The target is a C2 domain-containing protein from Asteraceae, possibly just one domain of it.

Target sequence: MAKRHSRDIELTIISAESLSLTGNRRVKKNPFVVIKIESNADEATEMDTGNGPNPTWNQKFFMNMPMNARFLTLEVRCRKFSGDHLIGSAWVPTSDFDGGYFPMNYLHLLSYRLRDRNGERNGIINISIKINNNGQRISQGVAVGVPLHLRY

Starting minibinder sequence: MLTDEEIAEAMLSRAKSLVGIESFASVKFYRNPKTGEYVLYVEDKNGEAWLLFTKPTDDEIDSFKAVPATPEVLAALKKEPLEELDAEIKL

Predicted structure:
Amino acid sequence: MAKRHSRDIELTIISAESLSLTGNRRVKKNPFVVIKIESNADEATEMDTGNGPNPTWNQKFFMNMPMNARFLTLEVRCRKFSGDHLIGSAWVPTSDFDGGYFPMNYLHLLSYRLRDRNGERNGIINISIKINNNGQRISQGVAVGVPLHLRY
Amino acid sequence: MLTDEEIAEAMLSRAKSLVGIESFASVKFYRNPKTGEYVLYVEDKNGEAWLLFTKPTDDEIDSFKAVPATPEVLAALKKEPLEELDAEIKL
């Protein structure tokens, strides 16, 4: 089996909490998440409707991440007439789900503080990530554990 | 500066929201003095066990991680110099 120059990740954008959406009356309260990995086209969730400052997406993405990428970026945005408005962003370091105590194929549940363009706190984003090492599954890369609310 | 109690409370709150644990049967709280990482071991009422991790800054917690407490992970953690903390935990 040949080693890949990249990681195949299974990323789920679960939810955000405690977003401040009231700073601009023209902001539609239908937030969505943009996923940015360097050298890749961006991916985005559908818009959440009806959950206000605590959106839920539960949307899964299968993405390829270059081995030299040190993080991915999550941006929570809403649509405005002039284009997207950034509500908050977070960096997800690869060290949080690749390495350490855990095999790469374990499902990691992660929360990150979102920060607006001024660096100020604005909510928390919740995700899960698993690395799928198709070419390197010699060690019985069986997925272990699924949180109760994500078992489907 | 966040106290150990404040960190434990934040981690328990995250276990509820991120993992979906509604009630705790057992809670154990540790710190790794070499890395500054805090570790929370929780069991739910059904006997399922989870580990949560965070490394706070001076007065903020910017991230949390949760994984199942499998035997493989627990064996790896036993090699770390974890110190159990005596924090009052409001459940």

All structures and effects of sequence changes described here are computed predictions, not measurements.

With p.Leu18Ala+p.Glu60Asn+p.Ala75Glu, the binder is expected to bind much less tightly than the starting design. Leu18, in the binder's first helix, packs against target Leu109, Leu110 and Asn126 and makes a backbone hydrogen bond to His149, whereas alanine only grazes Ser111 and Asn126. Binder loop residue Glu60 forms a salt bridge with target Arg115, which neutral asparagine cannot keep. Position 75, in the second helix, has no lasting contact either way. Lost packing and lost charge pairing could both contribute.

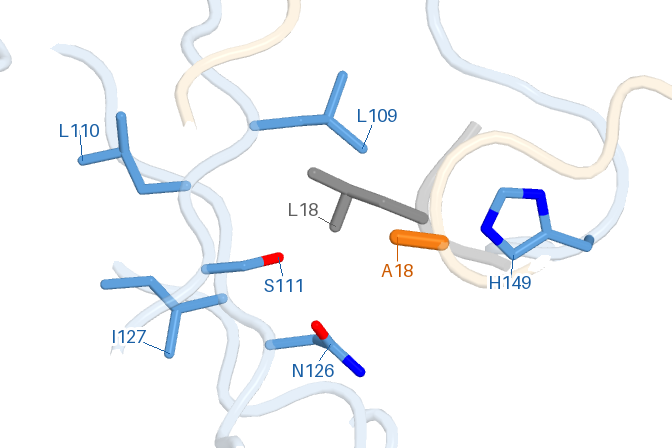
The p.Leu18Ala site, with the old side chain in gray, the new one in orange, and target residues including Leu109, Leu110 and Asn126 in blue. Only one of the repeated predictions is pictured each time, with dashes for its possible hydrogen bonds; some don't hold up in repeat predictions, and the text doesn't count them.

The candidate containing p.Arg14Met+p.Phe53Leu+p.Ala66Leu is predicted to bind far more loosely. In the starting binder, Arg14 of the first helix forms a salt bridge with target Glu17, packs against Ile124 and hydrogen-bonds to Asn126. Phe53, on the third strand, rests against target Tyr101 and Phe102, while Ala66, on the fourth, pairs its backbone with target Leu109. The candidate cannot be placed reliably on the target, so its new contacts are unknown and no single substitution can be blamed.

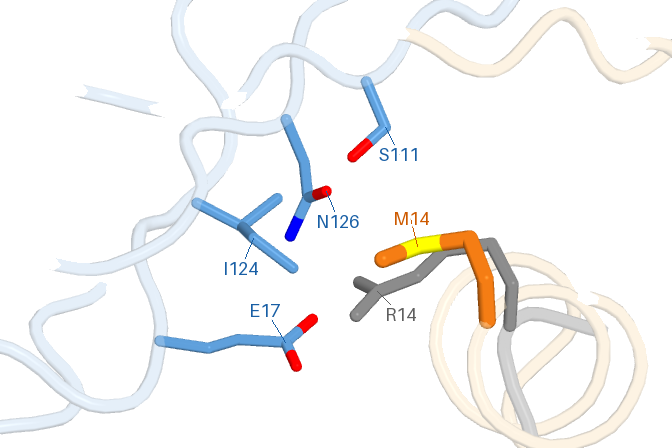
The p.Arg14Met site with target Glu17, Ser111, Ile124 and Asn126.

For p.Val19Phe+p.Asp44Ser+p.Leu91Val, predicted binding is lower. Val19, in the binder's first helix, makes a backbone hydrogen bond to target His149; phenylalanine loses it and only brushes Leu109. Binder strand residue 44 gives up a faint contact with target Leu148, and terminal residue 91 stays clear of the target. Binder Leu18 also loses target Leu110, and binder Lys65 loses its hydrogen bond to the backbone of target Asp96. The bulky ring may disturb the helix's fit, though its effect is not isolated.

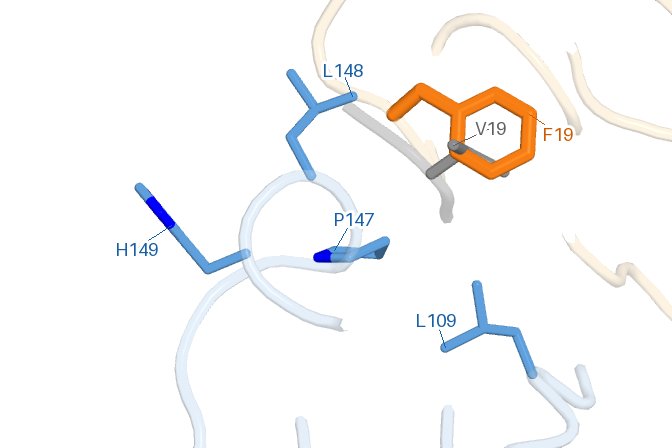
The p.Val19Phe site with target Leu109, Pro147, Leu148 and His149.

The candidate p.Ala8Gly is expected to bind about as strongly as the best design so far, still the starting sequence. Neither residue makes sustained contact with the target from this part of the binder's first helix. Glycine generally destabilizes helices, but no cost shows here, and the substitution is not kept.

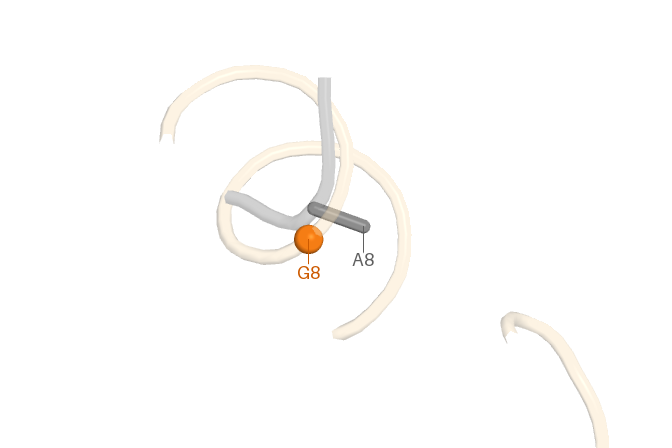
The p.Ala8Gly site, with no target residue near enough to draw.

With p.Arg14Gly, the binder is expected to bind less tightly. Removing the side chain eliminates the interactions with target Glu17, Ile124 and Asn126. Binder Leu18 picks up target Ser111, but Phe53 loses target Tyr101 and Lys65 loses its bond to target Asp96. Arginine probably suits this site because it combines a long stem for packing with a charged, hydrogen-bonding tip. Glycine has neither, and the earlier methionine lacks the tip.

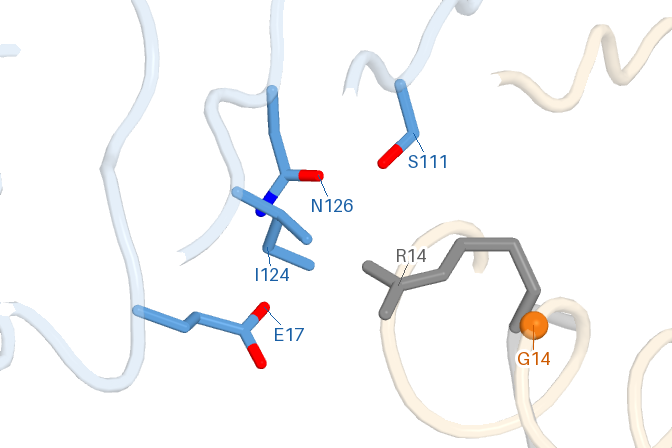
The p.Arg14Gly site with target Glu17, Ser111, Ile124 and Asn126.

The sequence containing p.Leu18Phe+p.Asp62Gln+p.Lys65Glu binds much more loosely in the prediction. Phenylalanine keeps leucine's packing partners and adds target Ile14, but loses the backbone bond to His149. At binder loop position 62, glutamine preserves backbone pairing with target Arg113, yet stops packing against it and trades the Arg115 salt bridge for a hydrogen bond. Lys65, on the binder's fourth strand, packs against target Phe102, His108 and Leu110. Glutamate keeps Phe102 and Leu110 and hydrogen-bonds to His108, but loses the bond to Asp96. Binder Glu72 also leaves target Pro103. The altered charges are plausible causes, but cannot be separated from the larger ring.

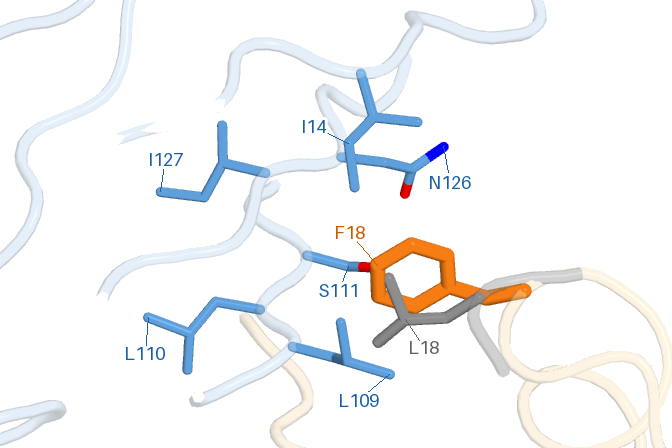
The p.Leu18Phe site with target residues including Ile14, Leu109, Leu110 and Asn126.

For p.Glu80Asp, computed binding is essentially steady. This binder loop residue packs against target Tyr101, and the shorter aspartate keeps that contact while adding a hydrogen bond. Binder Pro68 gains target Val144, and Lys65 loses its bond to target Asp96. Either acid seems acceptable beside the tyrosine, and Glu80 stays.

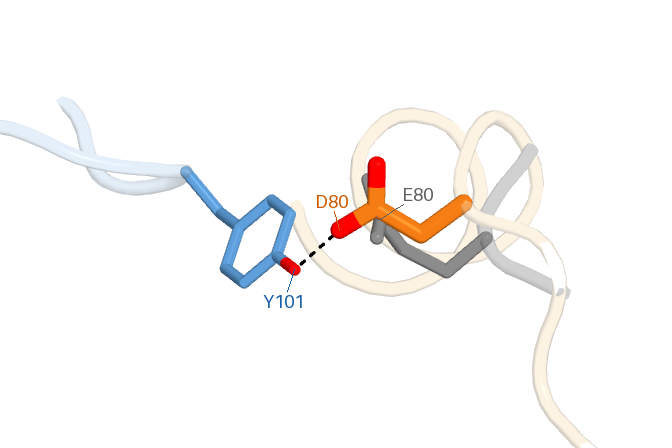
The p.Glu80Asp site with target Tyr101.

The candidate p.Lys65Ala is predicted to bind more weakly than the best design so far. Alanine only skims target Leu109 and Leu110, giving up lysine's packing and its bond to Asp96. Binder Ala76 also loses target Tyr101. Since the Asp96 bond disappears without penalty in the preceding candidate, the missing packing of lysine's long chain is the likelier explanation.

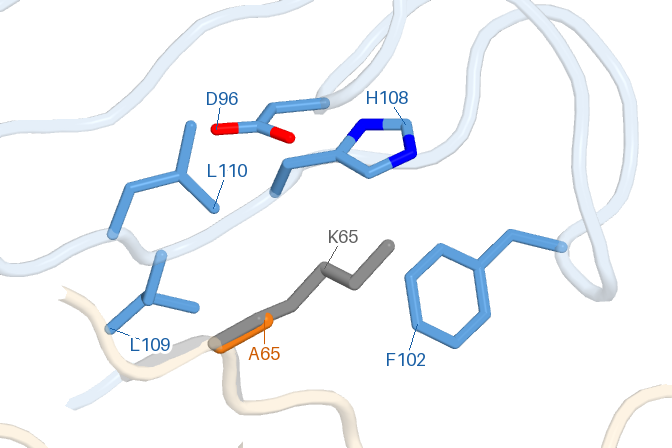
The p.Lys65Ala site with target Asp96, Phe102, His108, Leu109 and Leu110.

With p.Lys65Phe, the binder is expected to bind far less tightly. The ring packs against target Phe102 and Leu110 but loses His108 and Asp96, and binder Trp50 loses target Pro147. Hydrophobic bulk therefore seems insufficient. Taken with alanine and glutamate, this suggests a site suited to a slender, flexible chain ending in a positive charge near the acidic Asp96.

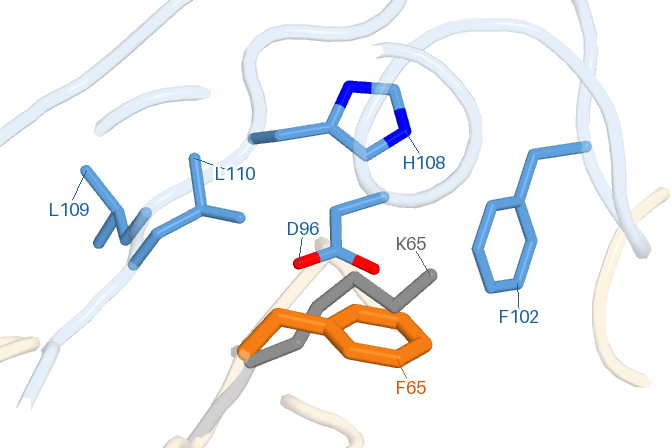
The p.Lys65Phe site with target Asp96, Phe102, His108, Leu109 and Leu110.

The sequence containing p.Leu18Tyr is modelled as binding more loosely. Tyrosine keeps target Leu109, Asn126 and His149, reaches Ile14 and Leu150, and hydrogen-bonds to the backbone of Ile127. However, it loses Leu110, while binder Arg14 stops packing against target Ile124 and binder Phe64 against target Ser111. The large ring may make its new contacts at the expense of its neighbors' fit.

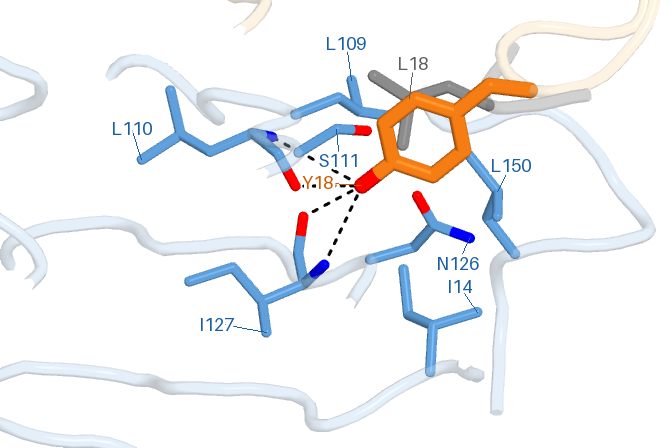
The p.Leu18Tyr site with target residues including Ile14, Leu109, Asn126, Ile127 and Leu150.

For p.Ser17Ile, predicted binding is higher, and this candidate becomes the best design so far. Serine, in the binder's first helix, lies only just within reach of target Glu17, and isoleucine makes similarly light contact with Glu17 and Asn126. Nearby, binder Arg14 gains packing and a hydrogen bond with target Ser111, while Lys65 loses its bond to target Asp96. Isoleucine's own contacts explain little; it may help by seating the helix and its arginine better. Ile17 is carried forward.

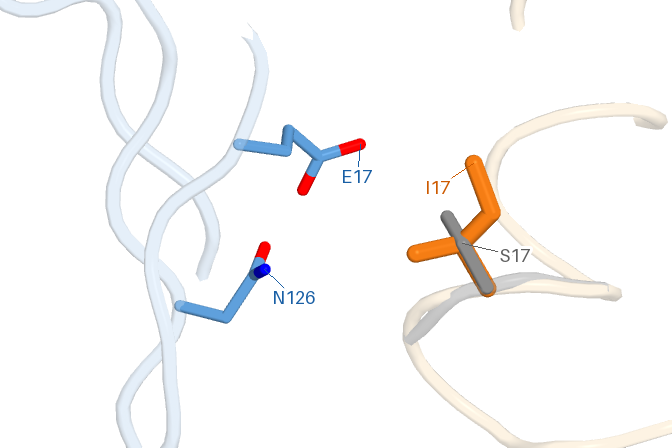
The p.Ser17Ile site with target Glu17 and Asn126.

The candidate p.Leu18Val+p.Glu60Leu+p.Glu72Asp is expected to bind much more weakly than the best design so far. The shorter valine keeps target Leu109 but loses Leu110 and Asn126. Binder Glu60 now forms salt bridges with both target Arg115 and Arg121, whereas leucine merely packs against Arg121. In the binder's second helix, Glu72 packs against target Pro103 and hydrogen-bonds to Tyr106, but aspartate scarcely reaches Tyr106. Binder Arg14 loses its packing against target Ser111, although Lys65 regains its Asp96 bond. All three substitutions remove interactions, so each may share the cost.

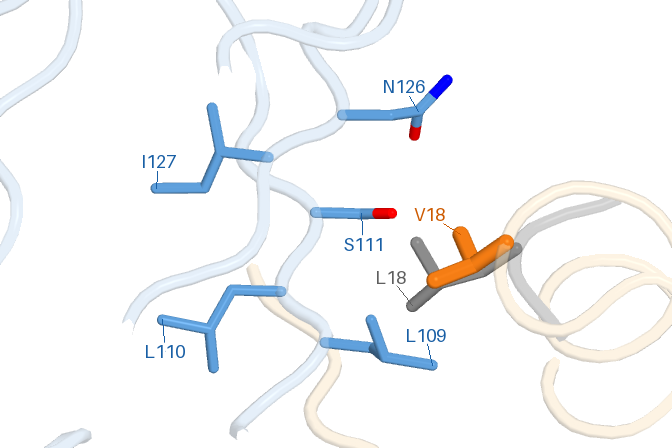
The p.Leu18Val site with target residues including Leu109, Leu110 and Asn126.

With p.Leu74Ile, the binder is expected to bind about as tightly as the best design so far. Neither isomer engages the target from this position in the second helix. Binder Phe53 loses target Tyr101 at no evident cost, suggesting that this contact is dispensable. Leu74 is retained.

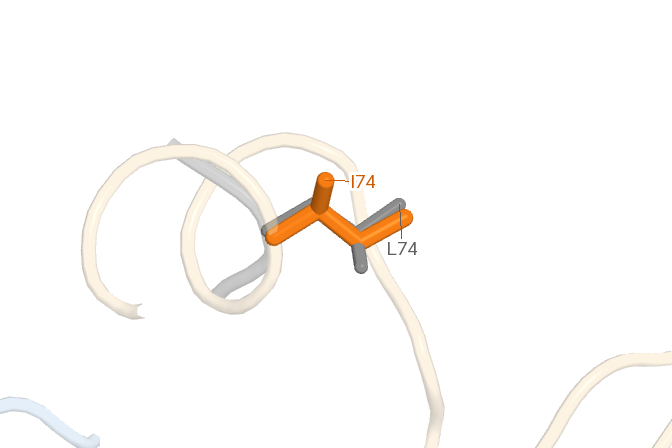
The p.Leu74Ile site, with no target residue close enough to show.

The sequence containing p.Lys28Arg binds with roughly unchanged predicted tightness. The exchange preserves a positive charge on the binder's first strand, where neither side chain has a stable target partner. It is not carried forward.

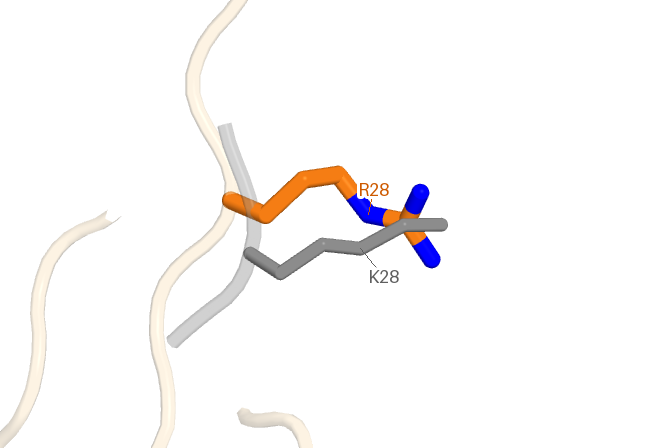
The p.Lys28Arg site, with no target residue in drawing range.

For p.Glu43Val, predicted binding is about steady. A charged side chain on the binder's second strand becomes hydrophobic, but neither makes persistent contact with the target, which probably explains the tolerance. Glu43 stays.

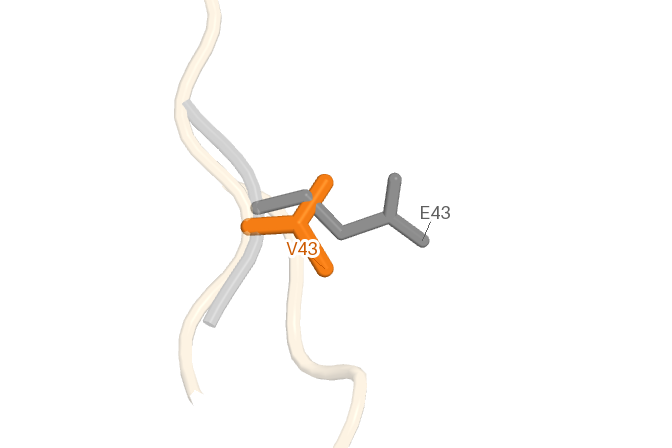
The p.Glu43Val site, with no target residue nearby to display.

The candidate p.Val19His+p.Asp62Tyr+p.Glu72Phe is predicted to bind far more weakly than the best design so far. Beforehand, binder Val19 lightly touches target Leu109, Pro147 and His149, Asp62 engages target Arg113 and Arg115, and Glu72 meets target Pro103 and Tyr106. The substitutions introduce three rings and remove two negative charges. Crowding and lost polar interactions are reasonable suspects, but no dependable bound arrangement emerges to show the new contacts.

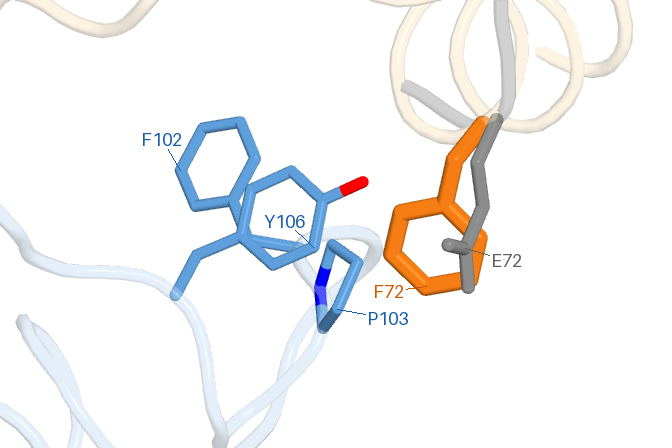
The p.Glu72Phe site, with the candidate overlaid on the earlier design's pose, beside target Phe102, Pro103 and Tyr106.

With p.Phe64Tyr+p.Val67Ile+p.Pro68Glu, the binder is expected to bind more tightly, and all three substitutions are kept. They lie along the binder's fourth strand. Tyr64 preserves phenylalanine's backbone pairing and packing with target Ser111 and also reaches Ile124. Ile67 packs against target Tyr106, where valine meets Phe102 and His108. Glu68 gives up proline's contact with target Gly145 and finds no regular partner. Extra packing around an intact strand pairing may explain the gain, but no substitution is tested alone.

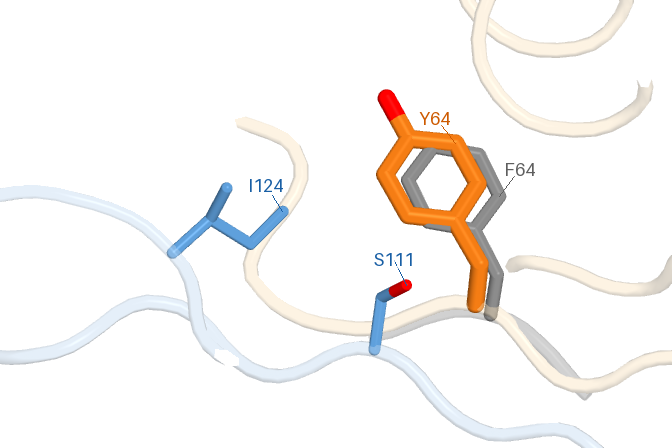
The p.Phe64Tyr site with target Ser111 and Ile124.

The best design overall carries p.Ser17Ile+p.Phe64Tyr+p.Val67Ile+p.Pro68Glu. It is predicted to bind far more tightly than the starting design, with a confidently modelled interface.

Final sequence: MLTDEEIAEAMLSRAKILVGIESFASVKFYRNPKTGEYVLYVEDKNGEAWLLFTKPTDDEIDSYKAIEATPEVLAALKKEPLEELDAEIKL

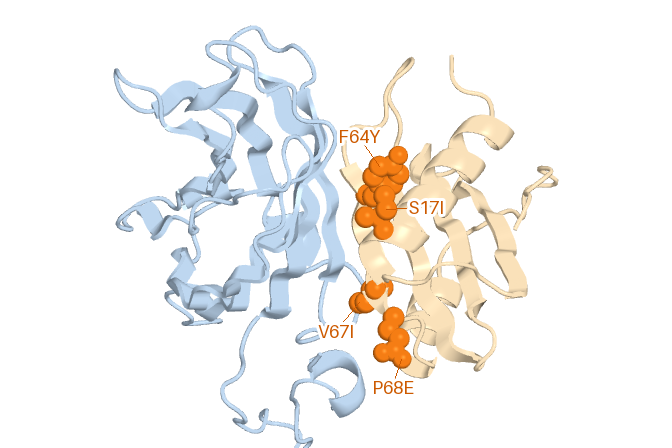
The whole final complex, with the target in pale blue, the binder in pale orange, and side chains that differ from the start as orange spheres.

The predictions favor a binder that pairs along the target's strand, with binder Asp62, Tyr64 and Ala66 making backbone hydrogen bonds to target Arg113, Ser111 and Leu109. At one end, acidic side chains at binder positions 60 and 62 complement target Arg115 and Arg121. Within the strand, position 65 favors a long, flexible lysine between target Asp96 and Leu110, and tyrosine at 64 and isoleucine at 67 belong to the best combination.

The binder's first helix does best with arginine at 14, facing target Glu17, Ile124 and Asn126, isoleucine at 17, and a medium-sized leucine at 18 against target Leu109, Leu110 and Asn126. Binder Phe53 and the second helix cover the target's aromatic loop residues: Glu72 meets Pro103 and Tyr106, Val73 meets Phe102 and Tyr106, and Ala76 and Leu77 meet Tyr101.

The predictions argue against stripping away Arg14, replacing Lys65 with a small or aromatic residue, or putting tyrosine at 18. Less certainly, because these changes come only in groups, they disfavor other replacements of Leu18, rings at 19, neutral residues at 60 and 62, and changes to Glu72. Substitutions tested singly away from the interface offer no predicted gain, and an added contact seems most useful when it leaves the neighboring fit intact.